# Shaping a minibinder against a cupin domain

The target is a cupin type-2 domain-containing protein from Hyphomicrobiales.

Target sequence: MYTTQLDHSLMRTEYNVLVWRLLEHLPEGLSPAFGASVVELAPGDAVDPHDHQEHELWLLISGRGEFEVDGQVRDVSETTLCYISPHQTHTIRNISEDSALRFISIWWD

Starting binder sequence: SLVTSVELRRYAREAVFRGVPRDEVLAVLERYRPQFRTPRSRRQFRRLVRLARRAYAEGDAAILEPI

The two are predicted to dock like this:
């Protein structure tokens, strides 16, 4: 059994937001064929818009955001599951004035 | 030991982030090329190399891993 506590100070800035790359915090020698992150946006922050060939899921953990894919916009909140198809340009903005937005991402090729 | 293309992307992203010289990173990746023996896994490896070169060219480690 392995557990570890992720401290907020371990987050790095990527895509203009705070990120834990989850697999970096697991024991060495694990080689899963997917990546996973927890992402945090301060009030008013947004993920830099981007695209890639990988499939991606976002599951909102807490907060509220404006999710945009290829120019189409939808408000999303806790426990909303977002699927992003290969090559779709995607982003999310934290629409709260006082609360953080968090989601988990999982991607695979 | 066997590695996946995803694991090598993680290695390359950290290396770009820390400023490891590009040719050193590419040489490390090339040592793993023989492990990718199926058509699908060879395509994944070639893409990894392209993403690493692009990350260095653009100065952006995040190119190597989605979030």

Every structure and outcome here is a computed prediction, and none comes from measurement.

## Mutant 1

The binder's glutamine 44 changes to leucine, arginine 47 to lysine and alanine 62 to methionine. On the target, the glutamine grazes Asp109, the arginine hydrogen-bonds to Gln53 and forms a salt bridge with Glu54, and the alanine rests against Tyr15 with a backbone hydrogen bond.

Considered together, these changes tend to worsen predicted binding. No reliable bound arrangement emerges, so the cause is unclear. The starting design remains the incumbent.

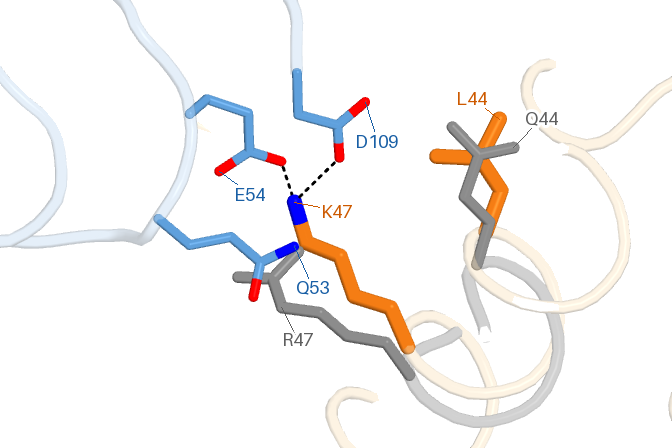
Arginine 47 to lysine and glutamine 44 to leucine, with old side chains gray, new ones orange, and target Gln53, Glu54 and Asp109 blue. Throughout, dashed lines are the polar contacts of just the one model drawn; a bond that most other predictions lack is treated as absent in the text.

## Mutant 2

Arginine 10, in the binder's first helix, changes to alanine. The arginine lies against target Leu23 and Glu24.

The change renders the binder far more potent in predicted binding, and this mutant becomes the incumbent. The alanine makes no lasting contact. In the binder's tail, Ile67 gains a backbone hydrogen bond to target His90, while Pro66 loses one to target Trp107. The binder may settle differently, but these contacts do not explain so large a gain.

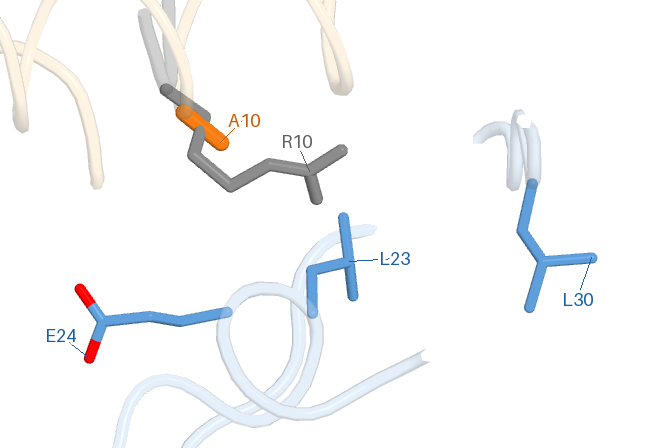
Arginine 10 to alanine, beside target Leu23, Glu24 and Leu30.

## Mutant 3

The binder's arginine 13 changes to proline, and leucine 64 and glutamate 65 both to phenylalanine. The arginine pairs with target Glu14 and Glu24, the leucine has no stable partner, and the glutamate touches target Arg21 and Trp107.

In this mutant, the predicted interaction is greatly weakened, and the binder's placement is uncertain. Proline may disrupt the first helix, although its effect cannot be separated from the tail changes.

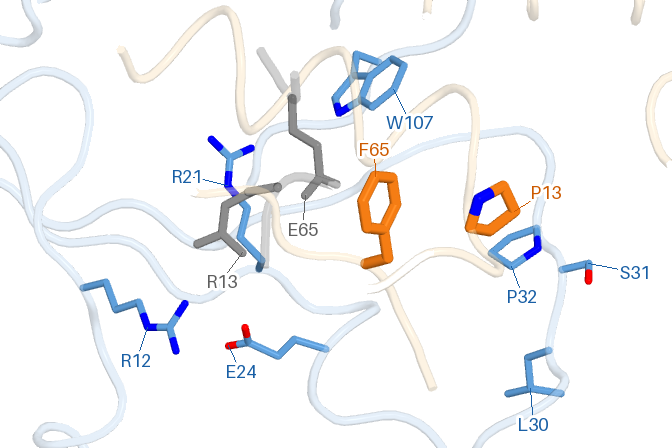
Arginine 13 to proline and glutamate 65 to phenylalanine, overlaid on the earlier pose near target Arg12, Arg21, Glu24 and Trp107.

## Mutant 4

The binder's arginine 9 changes to tryptophan, arginine 40 to histidine and proline 66 to tryptophan. On the target, the first arginine pairs with Glu54 and Asp109, the second bonds to the Asp109 backbone, and the proline nestles against His52, Glu54 and Trp107.

The model suggests that these changes leave affinity far lower than before, with no dependable complex. Lost salt bridges and crowding at the tail are both plausible causes.

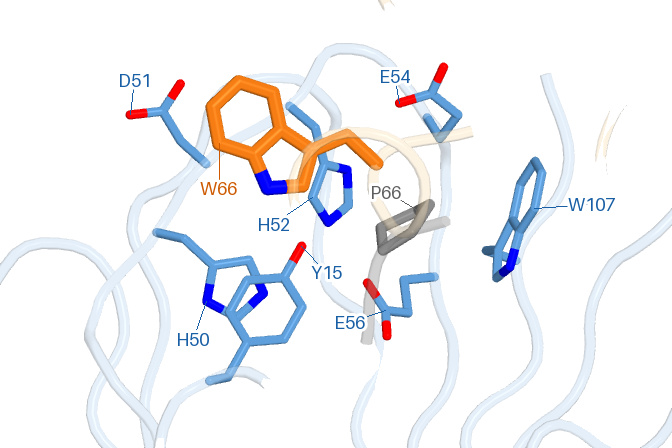
Proline 66 to tryptophan, superimposed on the earlier pose near target His52, Glu54 and Trp107.

## Mutant 5

The binder's glutamate 14 changes to aspartate, arginine 40 to leucine and glutamate 65 to arginine. The original residues respectively pair with target Arg12, bond to the target's Asp109 backbone, and touch target Arg21 and Trp107.

Taken together, the changes are expected to worsen binding sharply. The binder has no clear placement. Repulsion between the new arginine and target Arg21 may contribute.

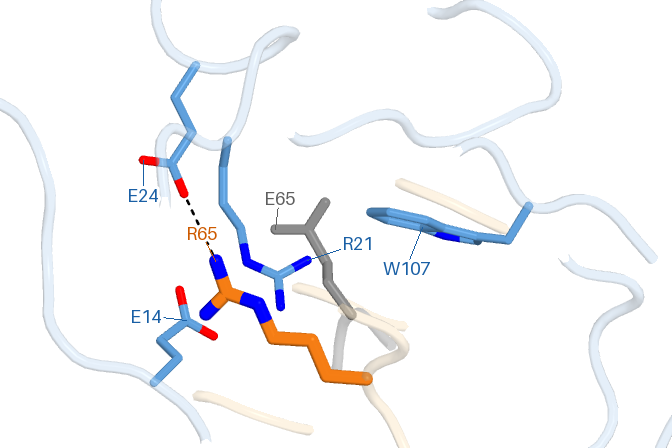
Glutamate 65 to arginine, with target Glu14, Arg21, Glu24 and Trp107.

## Mutant 6

The binder's threonine 4 changes to serine, alanine 10 back to arginine and glutamine 44 to tyrosine. The threonine touches target Ser31 and bonds to the neighbouring Pro32 backbone. The alanine has no regular partner, and the glutamine, in the third helix, brushes target Asp109.

These changes render the binder more potent in the prediction, and all three pass into the new incumbent. The serine only grazes target Ala33. The arginine lies on target Leu23 and now hydrogen-bonds to the target backbone at Pro32 and Phe34. The tyrosine covers target Gln53 and Glu54, hydrogen-bonding to the latter. Elsewhere, binder Ser5 gains a bond to target Asp109 as binder Arg9 loses its salt bridge there.

The tyrosine's broad ring and the arginine's new backbone partners may both help, but no change can be credited alone.

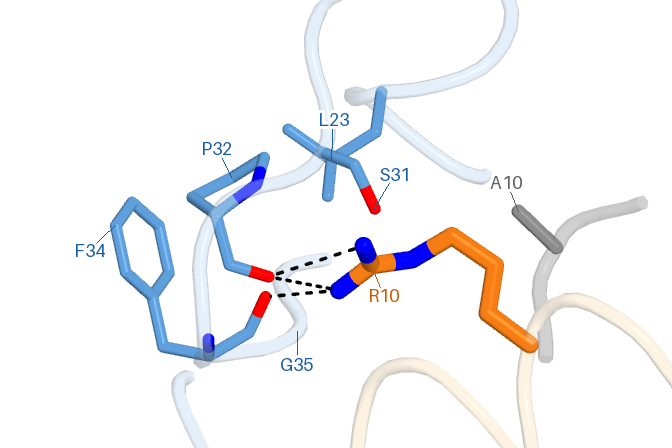
Alanine 10 to arginine, beside target Leu23, Pro32 and Phe34.

## Mutant 7

Along the binder's first helix, valine 6 and arginine 10 change to alanine, and phenylalanine 17 to glutamate. On the target, the valine sits against Ala33, Phe34 and Trp108, the arginine engages Leu23, Pro32 and Phe34, and the phenylalanine leans on Arg12.

In this mutant, the modelled interaction is much weakened, and no trustworthy complex forms. The helix probably loses too much contact surface.

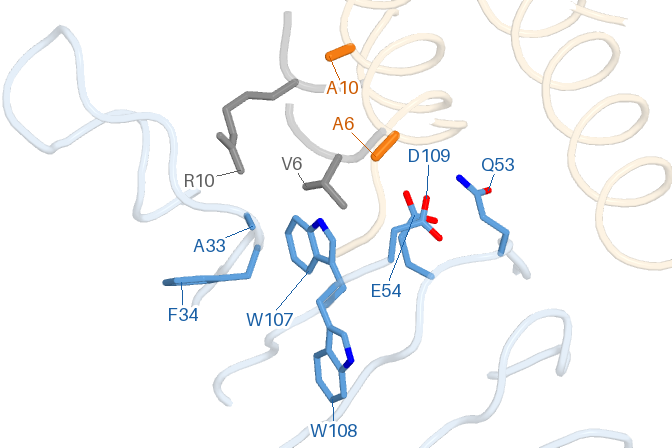
Valine 6 and arginine 10 to alanine, with target Ala33, Phe34, Trp107 and Trp108.

## Mutant 8

The binder's valine 6 changes to asparagine, arginine 13 to glutamine and alanine 62 to isoleucine. The valine occupies the target's Ala33, Phe34 and Trp108 patch, the arginine pairs with target Glu24, and the alanine touches target Glu14.

The model suggests that affinity ends up far lower, and it cannot place the binder reliably. A polar amide on a nonpolar patch is one possible cost, and the lost salt bridge another.

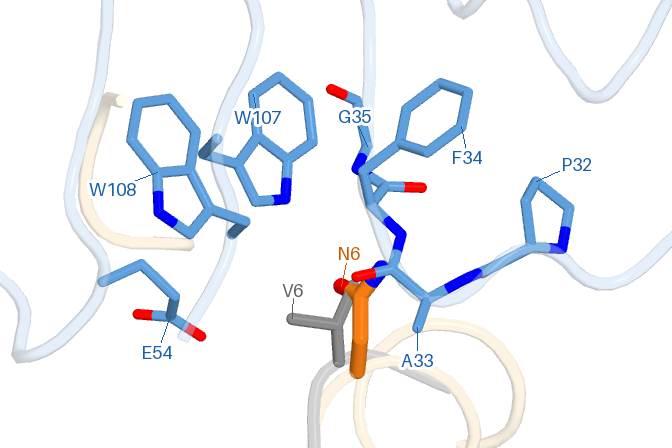
Valine 6 to asparagine, laid over the earlier pose near target Ala33, Phe34 and Trp108.

## Mutant 9

The binder's valine 6 changes to alanine alone. Its branched side chain ordinarily meets target Ala33, Phe34 and Trp108.

Consider this small truncation, which greatly worsens predicted binding. The alanine merely brushes target Pro32, and binder Arg10 loses its hydrogen bonds to the target backbone. New contacts with target Glu14 and Tyr15 do not compensate. The valine appears both to fill the patch and to position the helix for its neighbour's bonds.

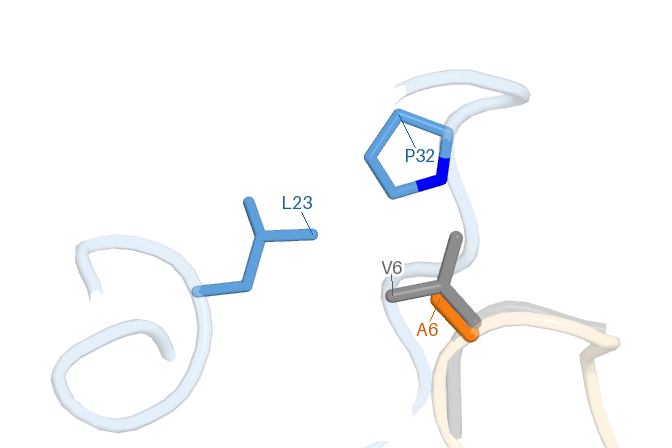
Valine 6 to alanine near target Leu23 and Pro32, with the old binder laid onto the new pose.

## Mutant 10

The binder's valine 6 changes to serine, and arginine 10 and tyrosine 44 to alanine. The valine and arginine hold the target loop around Phe34, while the tyrosine covers target Gln53 and Glu54.

The changes render the binder far less potent in computed binding, with no well-defined complex. Smaller side chains presumably loosen the grip of the first and third helices together.

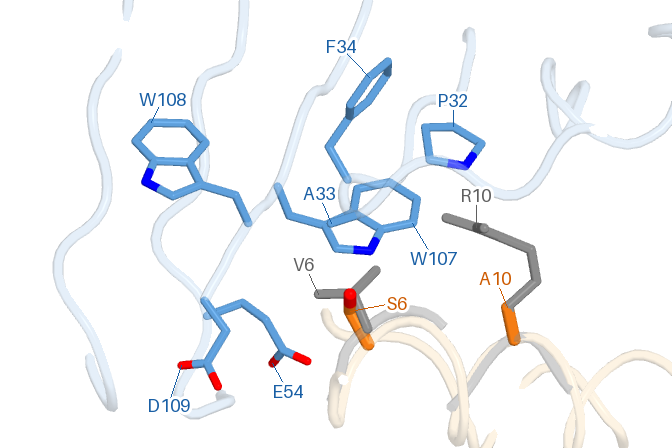
Valine 6 to serine and arginine 10 to alanine, overlaid on the earlier pose near target Pro32, Ala33, Phe34 and Trp108.

## Mutant 11

The binder's arginine 10 changes to aspartate, phenylalanine 17 to glutamate and arginine 40 to asparagine. On the target, the first arginine bonds to Pro32 and Phe34, the phenylalanine rests on Arg12, and the second arginine touches Gln53 and pairs with Asp109.

In this mutant, the predicted interaction is severely weakened, and its geometry is unresolved. Aspartate cannot donate arginine's hydrogen bonds, and the shift toward negative charge may suit the target's acidic residues poorly.

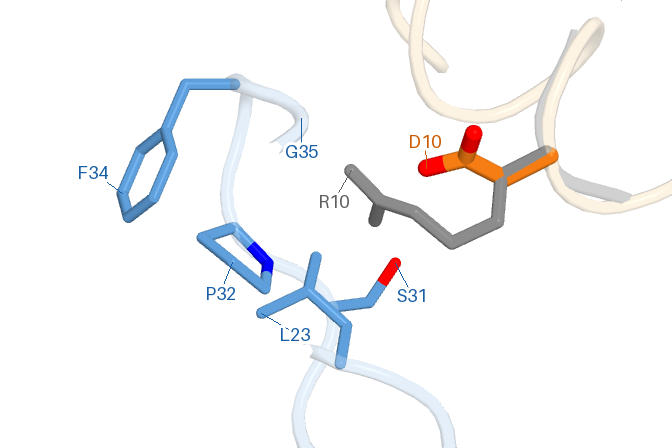
Arginine 10 to aspartate, superimposed on the earlier pose near target Leu23, Pro32 and Phe34.

## Mutant 12

The binder's valine 6 changes to aspartate, arginine 13 to leucine and arginine 47 to valine. Valine 6 sits on the target's nonpolar patch, and the arginines form salt bridges with target Glu24 and Asp51, respectively.

The model suggests that these changes leave affinity much lower, without a credible bound arrangement. Burying a charge beside target Phe34 is a likely penalty, though it is not tested alone.

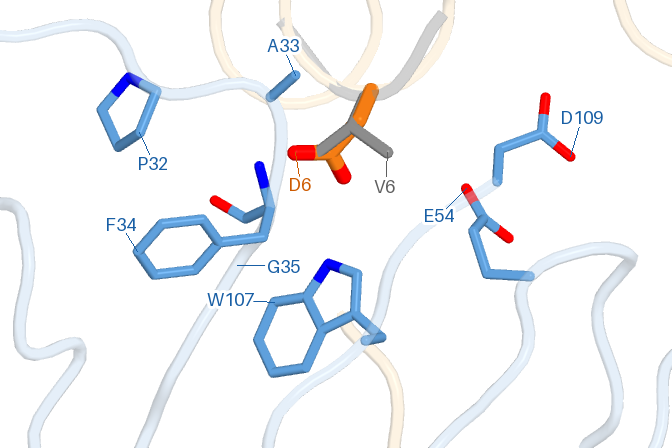
Valine 6 to aspartate, laid over the earlier pose near target Ala33, Phe34 and Trp107.

## Mutant 13

Glutamate 65, in the binder's tail, changes to arginine. The glutamate lies against target Trp107 and makes backbone hydrogen bonds to target Tyr15 and Arg21.

Consider this charge reversal, which is predicted to worsen binding greatly. The new contacts cannot be assigned reliably. An acidic side chain may suit the surroundings of target Arg21, even though the incumbent shows no salt bridge there.

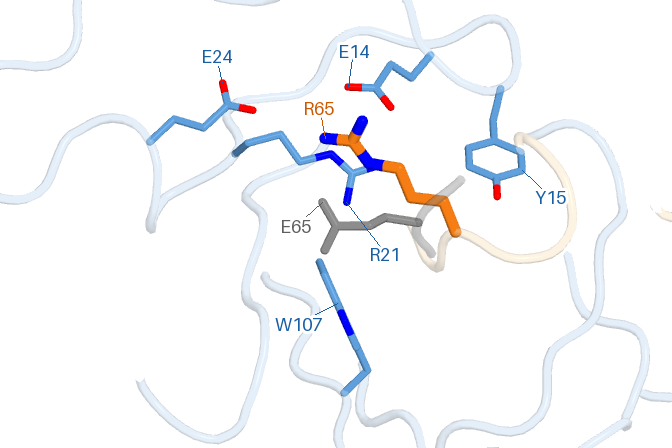
Glutamate 65 to arginine, beside target Tyr15, Arg21 and Trp107.

## Mutant 14

The binder's valine 6 changes to leucine, another nonpolar residue, at the contact with target Ala33, Phe34 and Trp108.

The change renders the binder far less potent in predicted binding, and no convincing complex appears. Since alanine also fares badly, the patch seems to select for valine's size and branching as well as its nonpolar character.

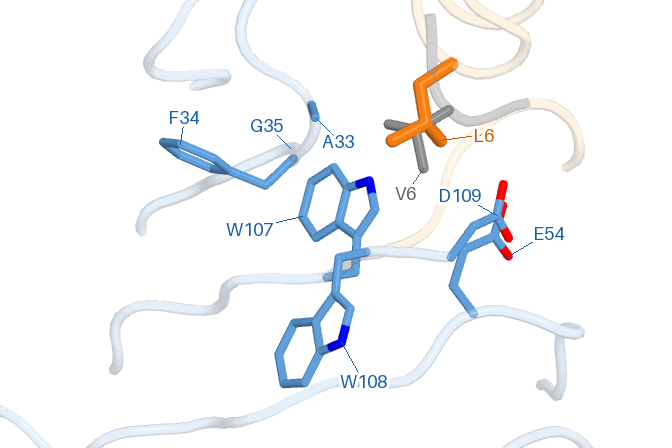
Valine 6 to leucine, with target Ala33, Phe34, Trp107 and Trp108.

## Mutant 15

Arginine 47, in the binder's third helix, changes to tyrosine. The arginine forms a salt bridge with target Asp51 and hydrogen-bonds to its backbone.

In the tyrosine mutant, the computed interaction is greatly weakened. The binder's position is uncertain, so contacts offer no explanation, although a rigid ring may be hard to accommodate here.

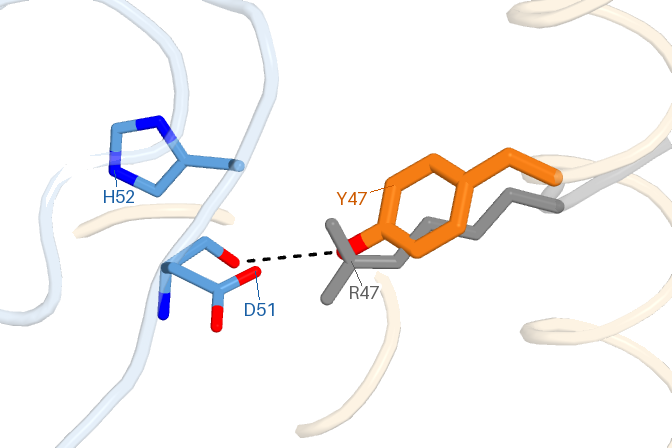
Arginine 47 to tyrosine, beside target Asp51 and His52.

## Mutant 16

The binder's arginine 47 changes to glutamate, reversing the charge that pairs with target Asp51.

The model suggests that this leaves affinity about where it was, and the incumbent stays. The glutamate makes no persistent contact, while binder Ser4 settles against target Ala33. The salt bridge thus seems dispensable, which points to the ring itself as tyrosine's problem.

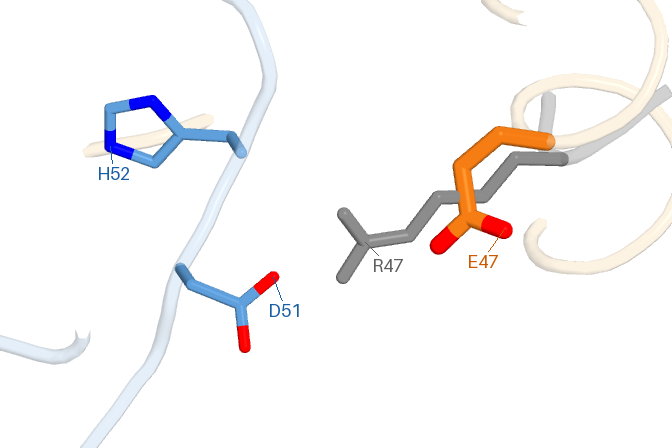
Arginine 47 to glutamate, beside target Asp51 and His52.

## Mutant 17

The binder's arginine 13 changes to leucine, phenylalanine 17 to valine and isoleucine 67 to glutamate. On the target, the arginine meets Arg21 and Glu24, the phenylalanine touches Arg12, and the terminal isoleucine tucks against Tyr15, Val19 and Val39.

Considered as a set, the changes worsen predicted binding severely and leave no reliable placement. A charge in the isoleucine's nonpolar pocket is a plausible cause, but the helix changes may share the blame.

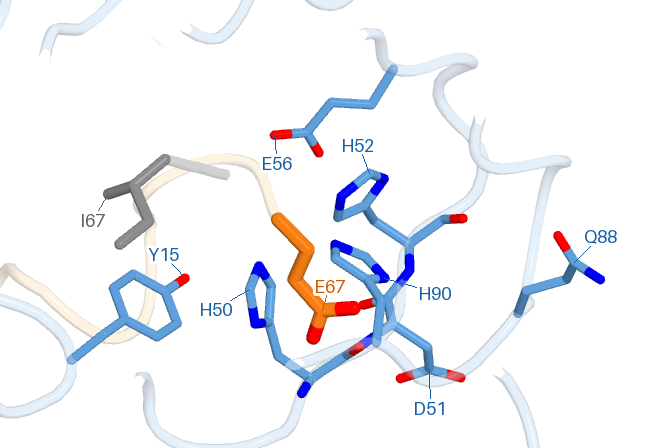
Isoleucine 67 to glutamate, overlaid on the earlier pose near target Tyr15, His50, His52, Glu56 and His90.

## Mutant 18

The binder's glutamate 65 changes to leucine. The glutamate touches target Trp107, with backbone bonds to target Tyr15 and Arg21.

The change renders the binder far less potent in modelled binding. Leucine keeps the bond to target Tyr15 and lies against target Arg21 and Trp107, but the backbone bond to Arg21 disappears. Binder Arg10 also loses its bond to target Pro32. Together with the arginine mutant, this suggests that nonpolar contact cannot replace glutamate's charge or shape.

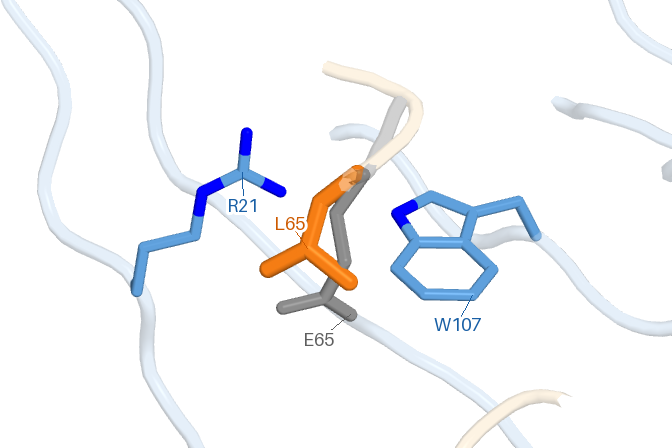
Glutamate 65 to leucine, beside target Arg21 and Trp107.

## The resulting design

Mutant 6 is the best overall, with predicted binding far better than the start. Its net changes are threonine 4 to serine and glutamine 44 to tyrosine, since position 10 returns to arginine.

Final binder sequence: SLVSSVELRRYAREAVFRGVPRDEVLAVLERYRPQFRTPRSRRYFRRLVRLARRAYAEGDAAILEPI

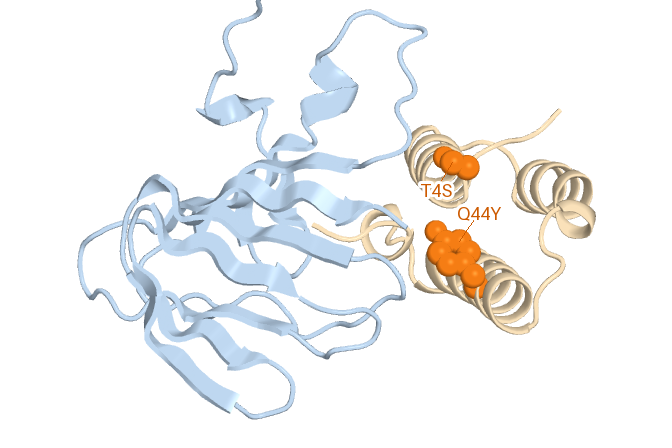
The final complex, with the target pale blue, the binder pale orange and side chains that differ from the start as orange spheres.

## What this target wants

In the binder's first helix, the predictions favor valine at position 6, against target Ala33, Phe34 and Trp108. The best design also has arginine 10 bonding to the target backbone, although alanine does far better there in the starting background. Arginines 9 and 13 pair with target Glu54 and Glu24, and phenylalanine 17 covers target Arg12, but these three are changed only in combinations.

In the third helix, the favored design sets tyrosine 44 over target Gln53 and Glu54, and arginine 40 beside target Asp109, neither tested alone. Position 47 accepts arginine or glutamate, both flexible and polar.

In the tail, the predictions favor glutamate 65 near target Arg21 and Trp107. With less direct support, they favor compact proline 66 against target His52 and Trp107, and nonpolar isoleucine 67 among target Tyr15, Val19 and Val39.

The clearest predicted liabilities in the binder are alanine or leucine at position 6, tyrosine at 47, and arginine or leucine at 65.